Biochemist: A lone phenylalanine sits among the aliphatic and charged side chains of a mostly helical site on our target, an HNH endonuclease family protein from Acinetobacter.

The target reads: MAKGQAIKYTLEQLDFVKSNCTLERKELTRLFNEKFETQLTVQCLSSLCKRNKWSTGRTGRFEKGSVPPNKGTKGLTGANKTSFKKGQSPWNTKPIGYERIDNKDGYVHIKIAEPNIFALKHRHEWEKHYGPVPDNHVVAFKNQDKTDCRIENLILMSKAEMVRYAKGFHKLANPTTNETCLLMAKVKAKAAKLKKGEQ

The starting minibinder, of 81 residues, reads: PEEFLRASRKGLRYALSLDPQSLTREEFREIVRLLMAVYRNAKREGIPEVYRHFRATLDARIEVYASNPEMVAFIRYLRNQ

A model of the two together, with the target as the first chain:
Amino acid sequence: MAKGQAIKYTLEQLDFVKSNCTLERKELTRLFNEKFETQLTVQCLSSLCKRNKWSTGRTGRFEKGSVPPNKGTKGLTGANKTSFKKGQSPWNTKPIGYERIDNKDGYVHIKIAEPNIFALKHRHEWEKHYGPVPDNHVVAFKNQDKTDCRIENLILMSKAEMVRYAKGFHKLANPTTNETCLLMAKVKAKAAKLKKGEQ
Amino acid sequence: PEEFLRASRKGLRYALSLDPQSLTREEFREIVRLLMAVYRNAKREGIPEVYRHFRATLDARIEVYASNPEMVAFIRYLRNQ
């Protein structure tokens, strides 16, 4: 799965755990592993629930005797005591809907769920309107602006279409002509497919 | 802009070289839809070389495809939109 990460959960897996977090952790783990065909330990899911503050709710008390009390190790990395930018908090305290631009890829990332589950905003916007992005597809920007995630600026491109775009049009594209370039790539890819491998 | 026009013309010519008799009705409708999207977008974005070339290419093709009524209907549809 993800490289360099311990465990990555899909959104479906996270929803399952959240919806069933009142179950005993052994039972939750058994059902999780059965449903998703995994072999996670009870400790893995217990850790996930703790990170998200998804409690069993069955005890009604803090730290039943079977779990050590929190020794002041809160999951919060508190901001400074003084902050004139109210509502701007570190990652672990941001509300759903919080956005930021990733310095490395330039894309807008939006928080869509706890615990700090971020998604690419343009992909998220597309999926809200049209359903899941298919395999071997990407969501591209008509005007080449990675921060303009309005649905009318988004267009679904297959791998085959992107190959034609890269080969024939990307050097010619600017914010004004780029949508036409992407559409021409779609025409070429479709025509090539209909000619059954002819160029 | 010259390279852009050349690339656009090549793509349009390639798509119009398809034999409509070798396509299903849905395949034909899909390629028509894509070509119309290119035309409308080029016109809306003010890329006149592309949409003028598109129109000129269609006019020339009506004579080439005169014996193929489905292609003539397709070309006339594009001209009227």

Structural biologist: Every complex here is modelled, so structures and binding outcomes are predictions, not measurements. Substitutions are in the binder, and each step is compared with the reference, the best design so far.

Biochemist: Val38, in helix 2, rests against target Leu183 and Met184. Does p.Val38Thr reduce affinity?

Structural biologist: Yes, it reduces predicted affinity, and no reliable pose emerges. Threonine is about valine's size, so the likely cost is a hydroxyl on a nonpolar patch.

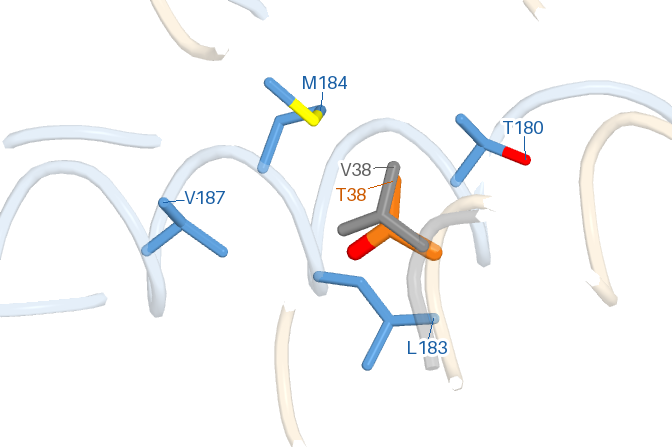
Binder p.Val38Thr, old side chain gray and new orange, with target Leu183 and Met184 among the residues in blue. In every panel, a dashed line is a polar contact in that particular model; the text goes by what most predictions agree on, which may be fewer bonds.

Biochemist: Phe4, in helix 1, touches target Leu172, Thr177 and Cys181. Tell me what p.Phe4Met does to affinity alongside p.Val38Phe, which replaces that same valine.

Structural biologist: The pair lowers it in the model, leaving the binder's placement uncertain. Phenylalanine may crowd position 38, but either substitution could be responsible.

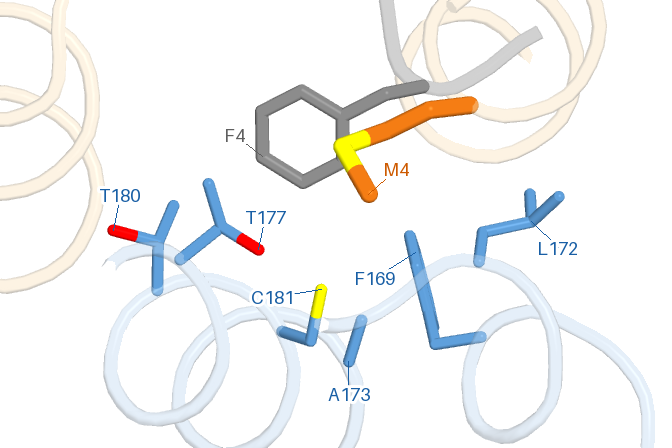
Binder p.Phe4Met beside target Leu172, Thr177 and Cys181.

Biochemist: Glu3 meets target Leu172, and loop residue Leu18 meets target Ala191, Leu194 and Lys195. Does the variant with p.Glu3Leu and p.Leu18Tyr retain less affinity than the reference?

Structural biologist: Yes, it is predicted to retain far less. Its contacts cannot be trusted, though tyrosine may be too large for the leucine's place.

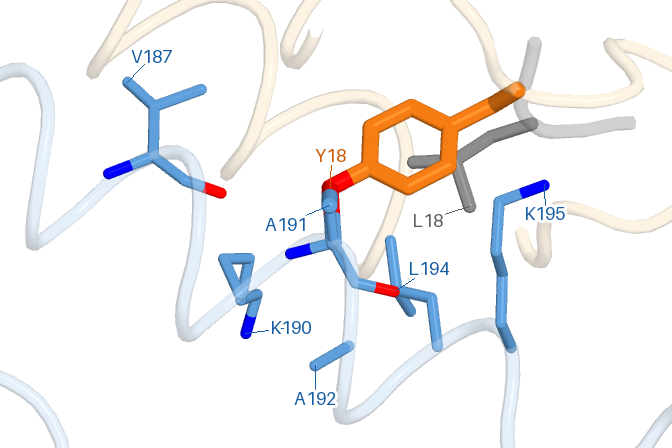
Binder p.Leu18Tyr beside target Ala191, Leu194 and Lys195.

Biochemist: Ala15 grazes target Val187 and Ala191, while Glu30 forms a salt bridge with target Lys190. Are p.Ala15Gly and p.Glu30Arg likely to strengthen binding?

Structural biologist: No, they are expected to weaken it greatly, with no dependable pose. Arginine could repel the lysine, and glycine could loosen helix 1.

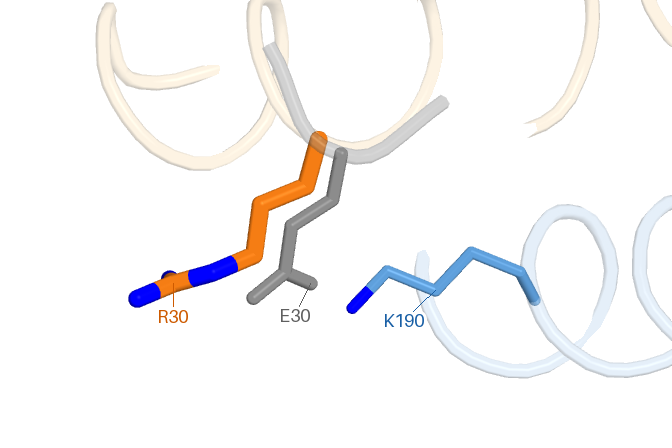
Binder p.Glu30Arg, superimposed beside target Lys190.

Biochemist: Ala37 lies against target Leu183, and loop residue Ile47 against target Thr177. After p.Ala37Val and p.Ile47Val, does binding go down?

Structural biologist: Yes, computed binding drops steeply, and no clear arrangement remains to explain why. Valine's branching may suit helix 2 poorly, or the shorter loop side chain may fall out of reach.

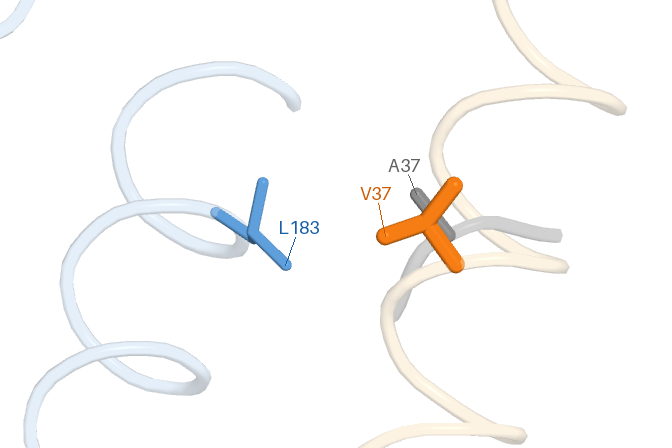
Binder p.Ala37Val beside target Leu183.

Biochemist: Glu45 sits near target Glu179, a like charge, with Ile47 still on target Thr177. Determine whether binding rises after p.Glu45Arg and p.Ile47Leu.

Structural biologist: Yes, predicted binding rises, and this becomes the reference. Arg45 forms a salt bridge with Glu179, and Leu47 keeps the threonine contact. Binder Asn41 gains hydrogen bonds to Glu179 and the backbone of target Thr180. Turning repulsion into attraction plausibly helps, though the leucine may contribute too.

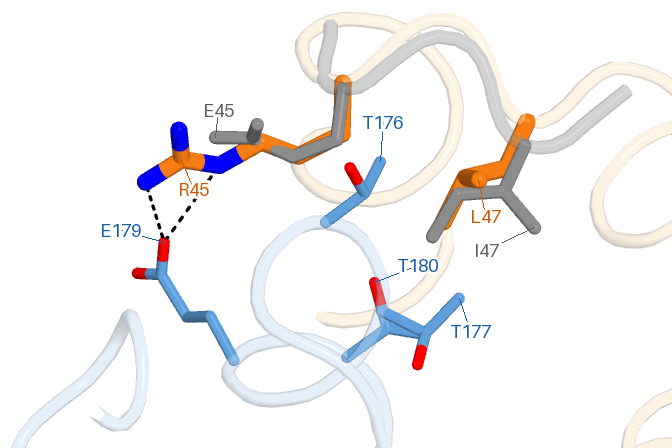
Binder p.Glu45Arg and p.Ile47Leu, superimposed beside target Thr177 and Glu179.

Biochemist: Arg45 now has that bridge, and Ile31 in helix 2 leans on target Lys190. Do p.Ile31Leu and p.Arg45Tyr reduce affinity?

Structural biologist: Yes, modelled affinity falls sharply, without a credible pose. Tyrosine cannot supply the positive charge, and leucine's different branching may also fit poorly.

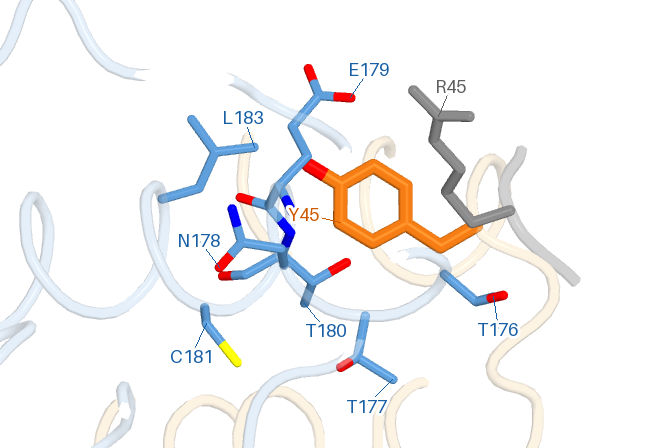
Binder p.Arg45Tyr, superimposed beside target Thr177, Glu179 and Thr180.

Biochemist: Ser8, in helix 1, hardly reaches target Phe169 and Met184. What does p.Ser8Leu do to affinity?

Structural biologist: It raises predicted affinity and joins the reference. Leucine settles against both residues, probably filling a nonpolar space that the small, polar serine leaves open.

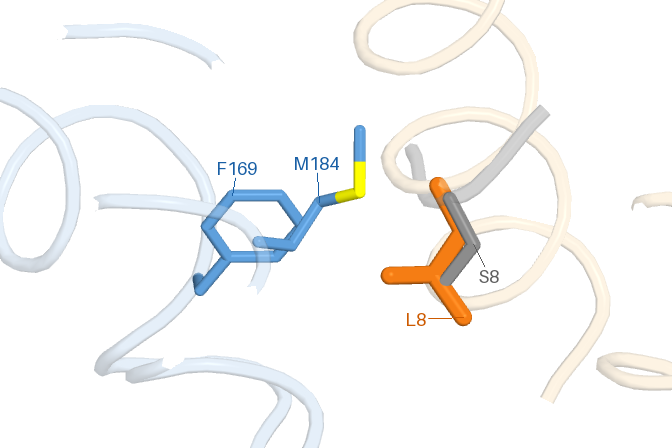
Binder p.Ser8Leu beside target Phe169 and Met184.

Biochemist: Loop residue Leu23 touches target Leu194. Does the p.Leu23Ala variant retain less affinity than the reference?

Structural biologist: Yes, it retains less in the model. Alanine makes no lasting contact, and although binder Ile31 picks up Leu194, binder Leu18 loses target Ala191. The loop seems to need leucine's reach.

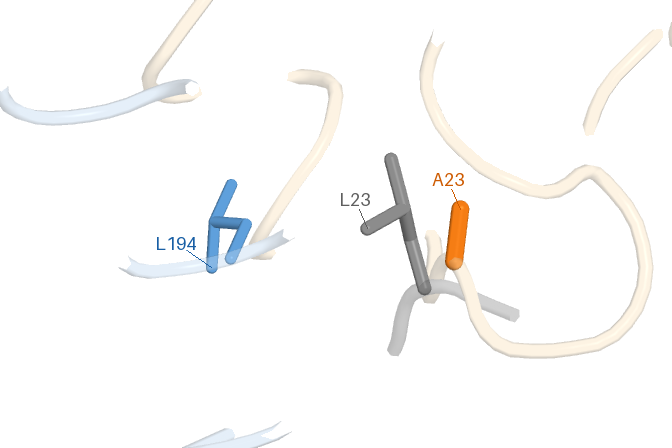
Binder p.Leu23Ala beside target Leu194.

Biochemist: Asp19 in that loop brushes target Glu198, and Leu34 in helix 2 lies across target Lys186, Val187 and Lys190. Are p.Asp19Gly and p.Leu34Phe likely to strengthen binding?

Structural biologist: No, the prediction is much weaker binding. Gly19 has no persistent contact and Phe34 keeps the same partners, so contacts explain little. A floppier loop or a crowded ring could be the cause.

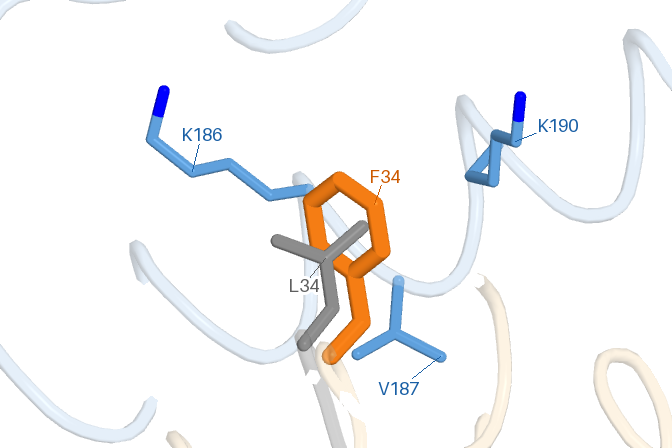
Binder p.Leu34Phe beside target Lys186, Val187 and Lys190.

Biochemist: Leu8 covers target Phe169 and Met184, and Val38 covers target Leu183 and Met184. After p.Leu8Ala and p.Val38Gln, does binding go down?

Structural biologist: Yes, predicted binding goes far down, and the pose is unresolved. Both substitutions plausibly strip nonpolar cover from Met184, one by shrinking and the other by adding an amide.

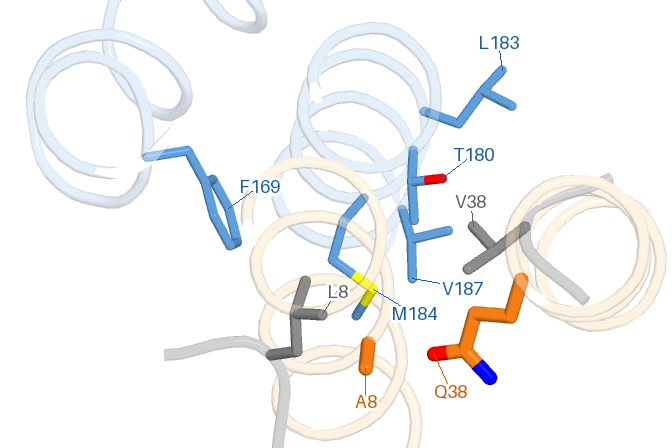
Binder p.Leu8Ala and p.Val38Gln, superimposed beside target Phe169, Leu183 and Met184.

Biochemist: Glu27, in helix 2, rests on target Leu194. Determine whether binding rises after p.Glu27Trp.

Structural biologist: No, computed binding falls a long way. Tryptophan touches target Lys190 and Leu194, and binder Phe4 and Tyr14 gain target Thr180 and Lys188, respectively, but binder Leu34 loses Lys190. Replacing an acid with a bulky ring near that lysine may outweigh the added contacts.

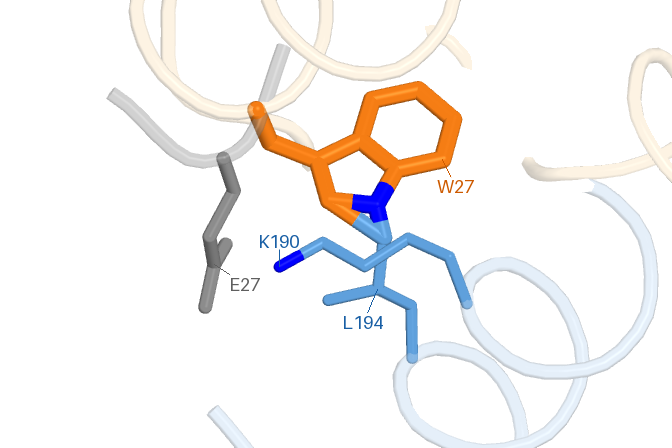
Binder p.Glu27Trp beside target Lys190 and Leu194.

Biochemist: Return to Leu23, against target Leu194. Does p.Leu23Ser reduce affinity?

Structural biologist: Yes, it greatly reduces predicted affinity. Like alanine, serine has no stable hold on the target, and its polarity probably suits this spot even less.

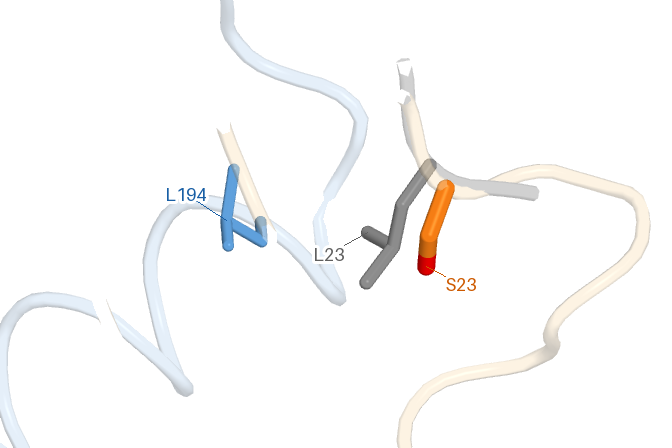
Binder p.Leu23Ser beside target Leu194.

Biochemist: Phe4 still meets target Leu172, Thr177 and Cys181, and Glu27 meets target Leu194. Tell me what p.Phe4Leu with p.Glu27Asp does to affinity.

Structural biologist: The pair raises modelled affinity, and both carry forward. Leu4 keeps the same partners, Asp27 keeps Leu194 and adds a salt bridge to target Lys190, and binder Phe54 in helix 3 reaches target Met184. The shorter acid may position its charge better, or leucine may let the helices sit closer; neither is tested alone.

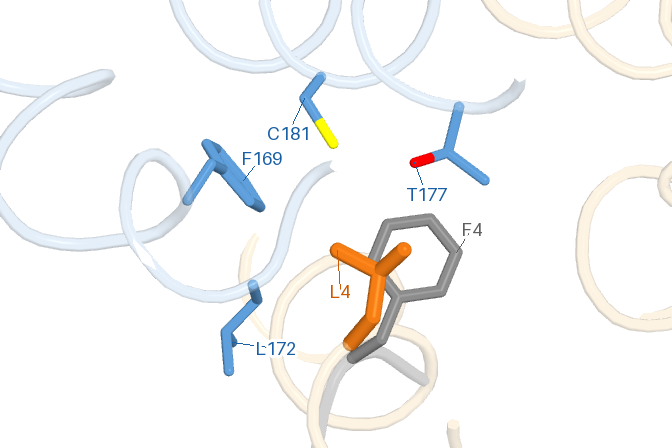
Binder p.Phe4Leu beside target Phe169, Leu172, Thr177 and Cys181.

Biochemist: Asn41, in helix 2, hydrogen-bonds to target Glu179 and Thr180 and touches target Leu183. Is p.Asn41Tyr likely to strengthen binding?

Structural biologist: No, it is expected to weaken it severely. Tyrosine lies against Glu179 and Thr180 and bonds to the backbone of target Thr176, but the original hydrogen bonds vanish, as does binder Arg44's salt bridge to Glu179. The ring probably disrupts a compact polar network.

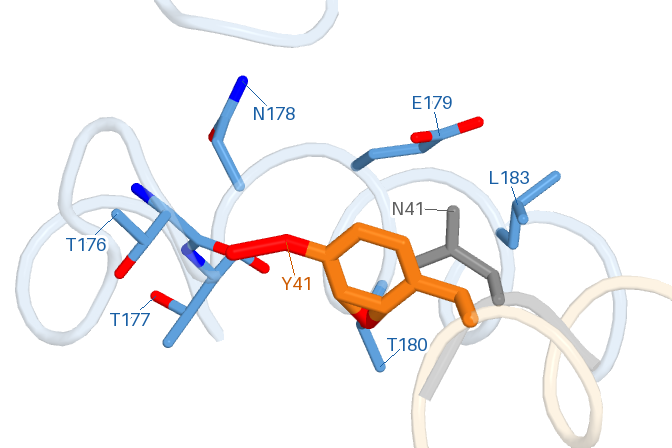
Binder p.Asn41Tyr beside target Thr176, Glu179 and Thr180.

Biochemist: Which design is best overall?

Structural biologist: The one carrying p.Phe4Leu, p.Ser8Leu, p.Glu27Asp, p.Glu45Arg and p.Ile47Leu. It is predicted to bind far better than the start, with a confidently modelled interface.

Its sequence is: PEELLRALRKGLRYALSLDPQSLTREDFREIVRLLMAVYRNAKRRGLPEVYRHFRATLDARIEVYASNPEMVAFIRYLRNQ

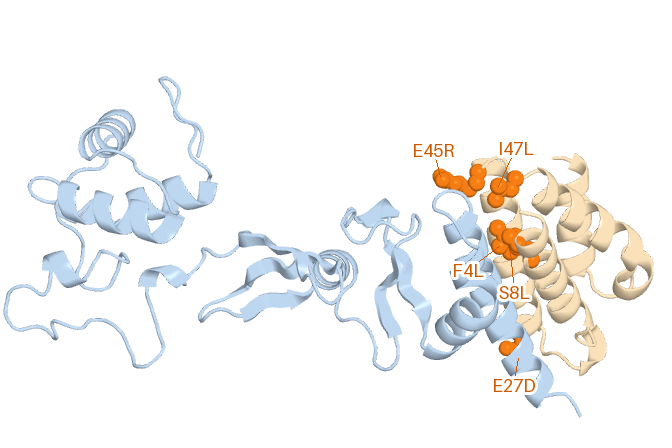
The final complex, target pale blue and binder pale orange, with side chains that differ from the start as orange spheres.

Biochemist: What does this target want from a binder?

Structural biologist: The predictions favor moderately sized nonpolar side chains along the site. Binder Leu4 and Leu8 cover the region around target Phe169 and Cys181, Val38 and Leu34 cover target Leu183 through Lys190, and Leu18 and Leu23 meet target Leu194.

They also favor complementary polar partners. Binder Asp27 pairs with target Lys190, which binder Glu30 still touches without its original bridge. Target Glu179 suits a small amide at binder position 41 and positive charge nearby, although in the final model Arg44 makes the salt bridge rather than Arg45.

They argue against polarity at binder position 38, small side chains at 23, and aromatic rings at 27 or 41. Rings at 18, 34, 38 and 45, and arginine at 30, are also suspect, though each appears only alongside another substitution.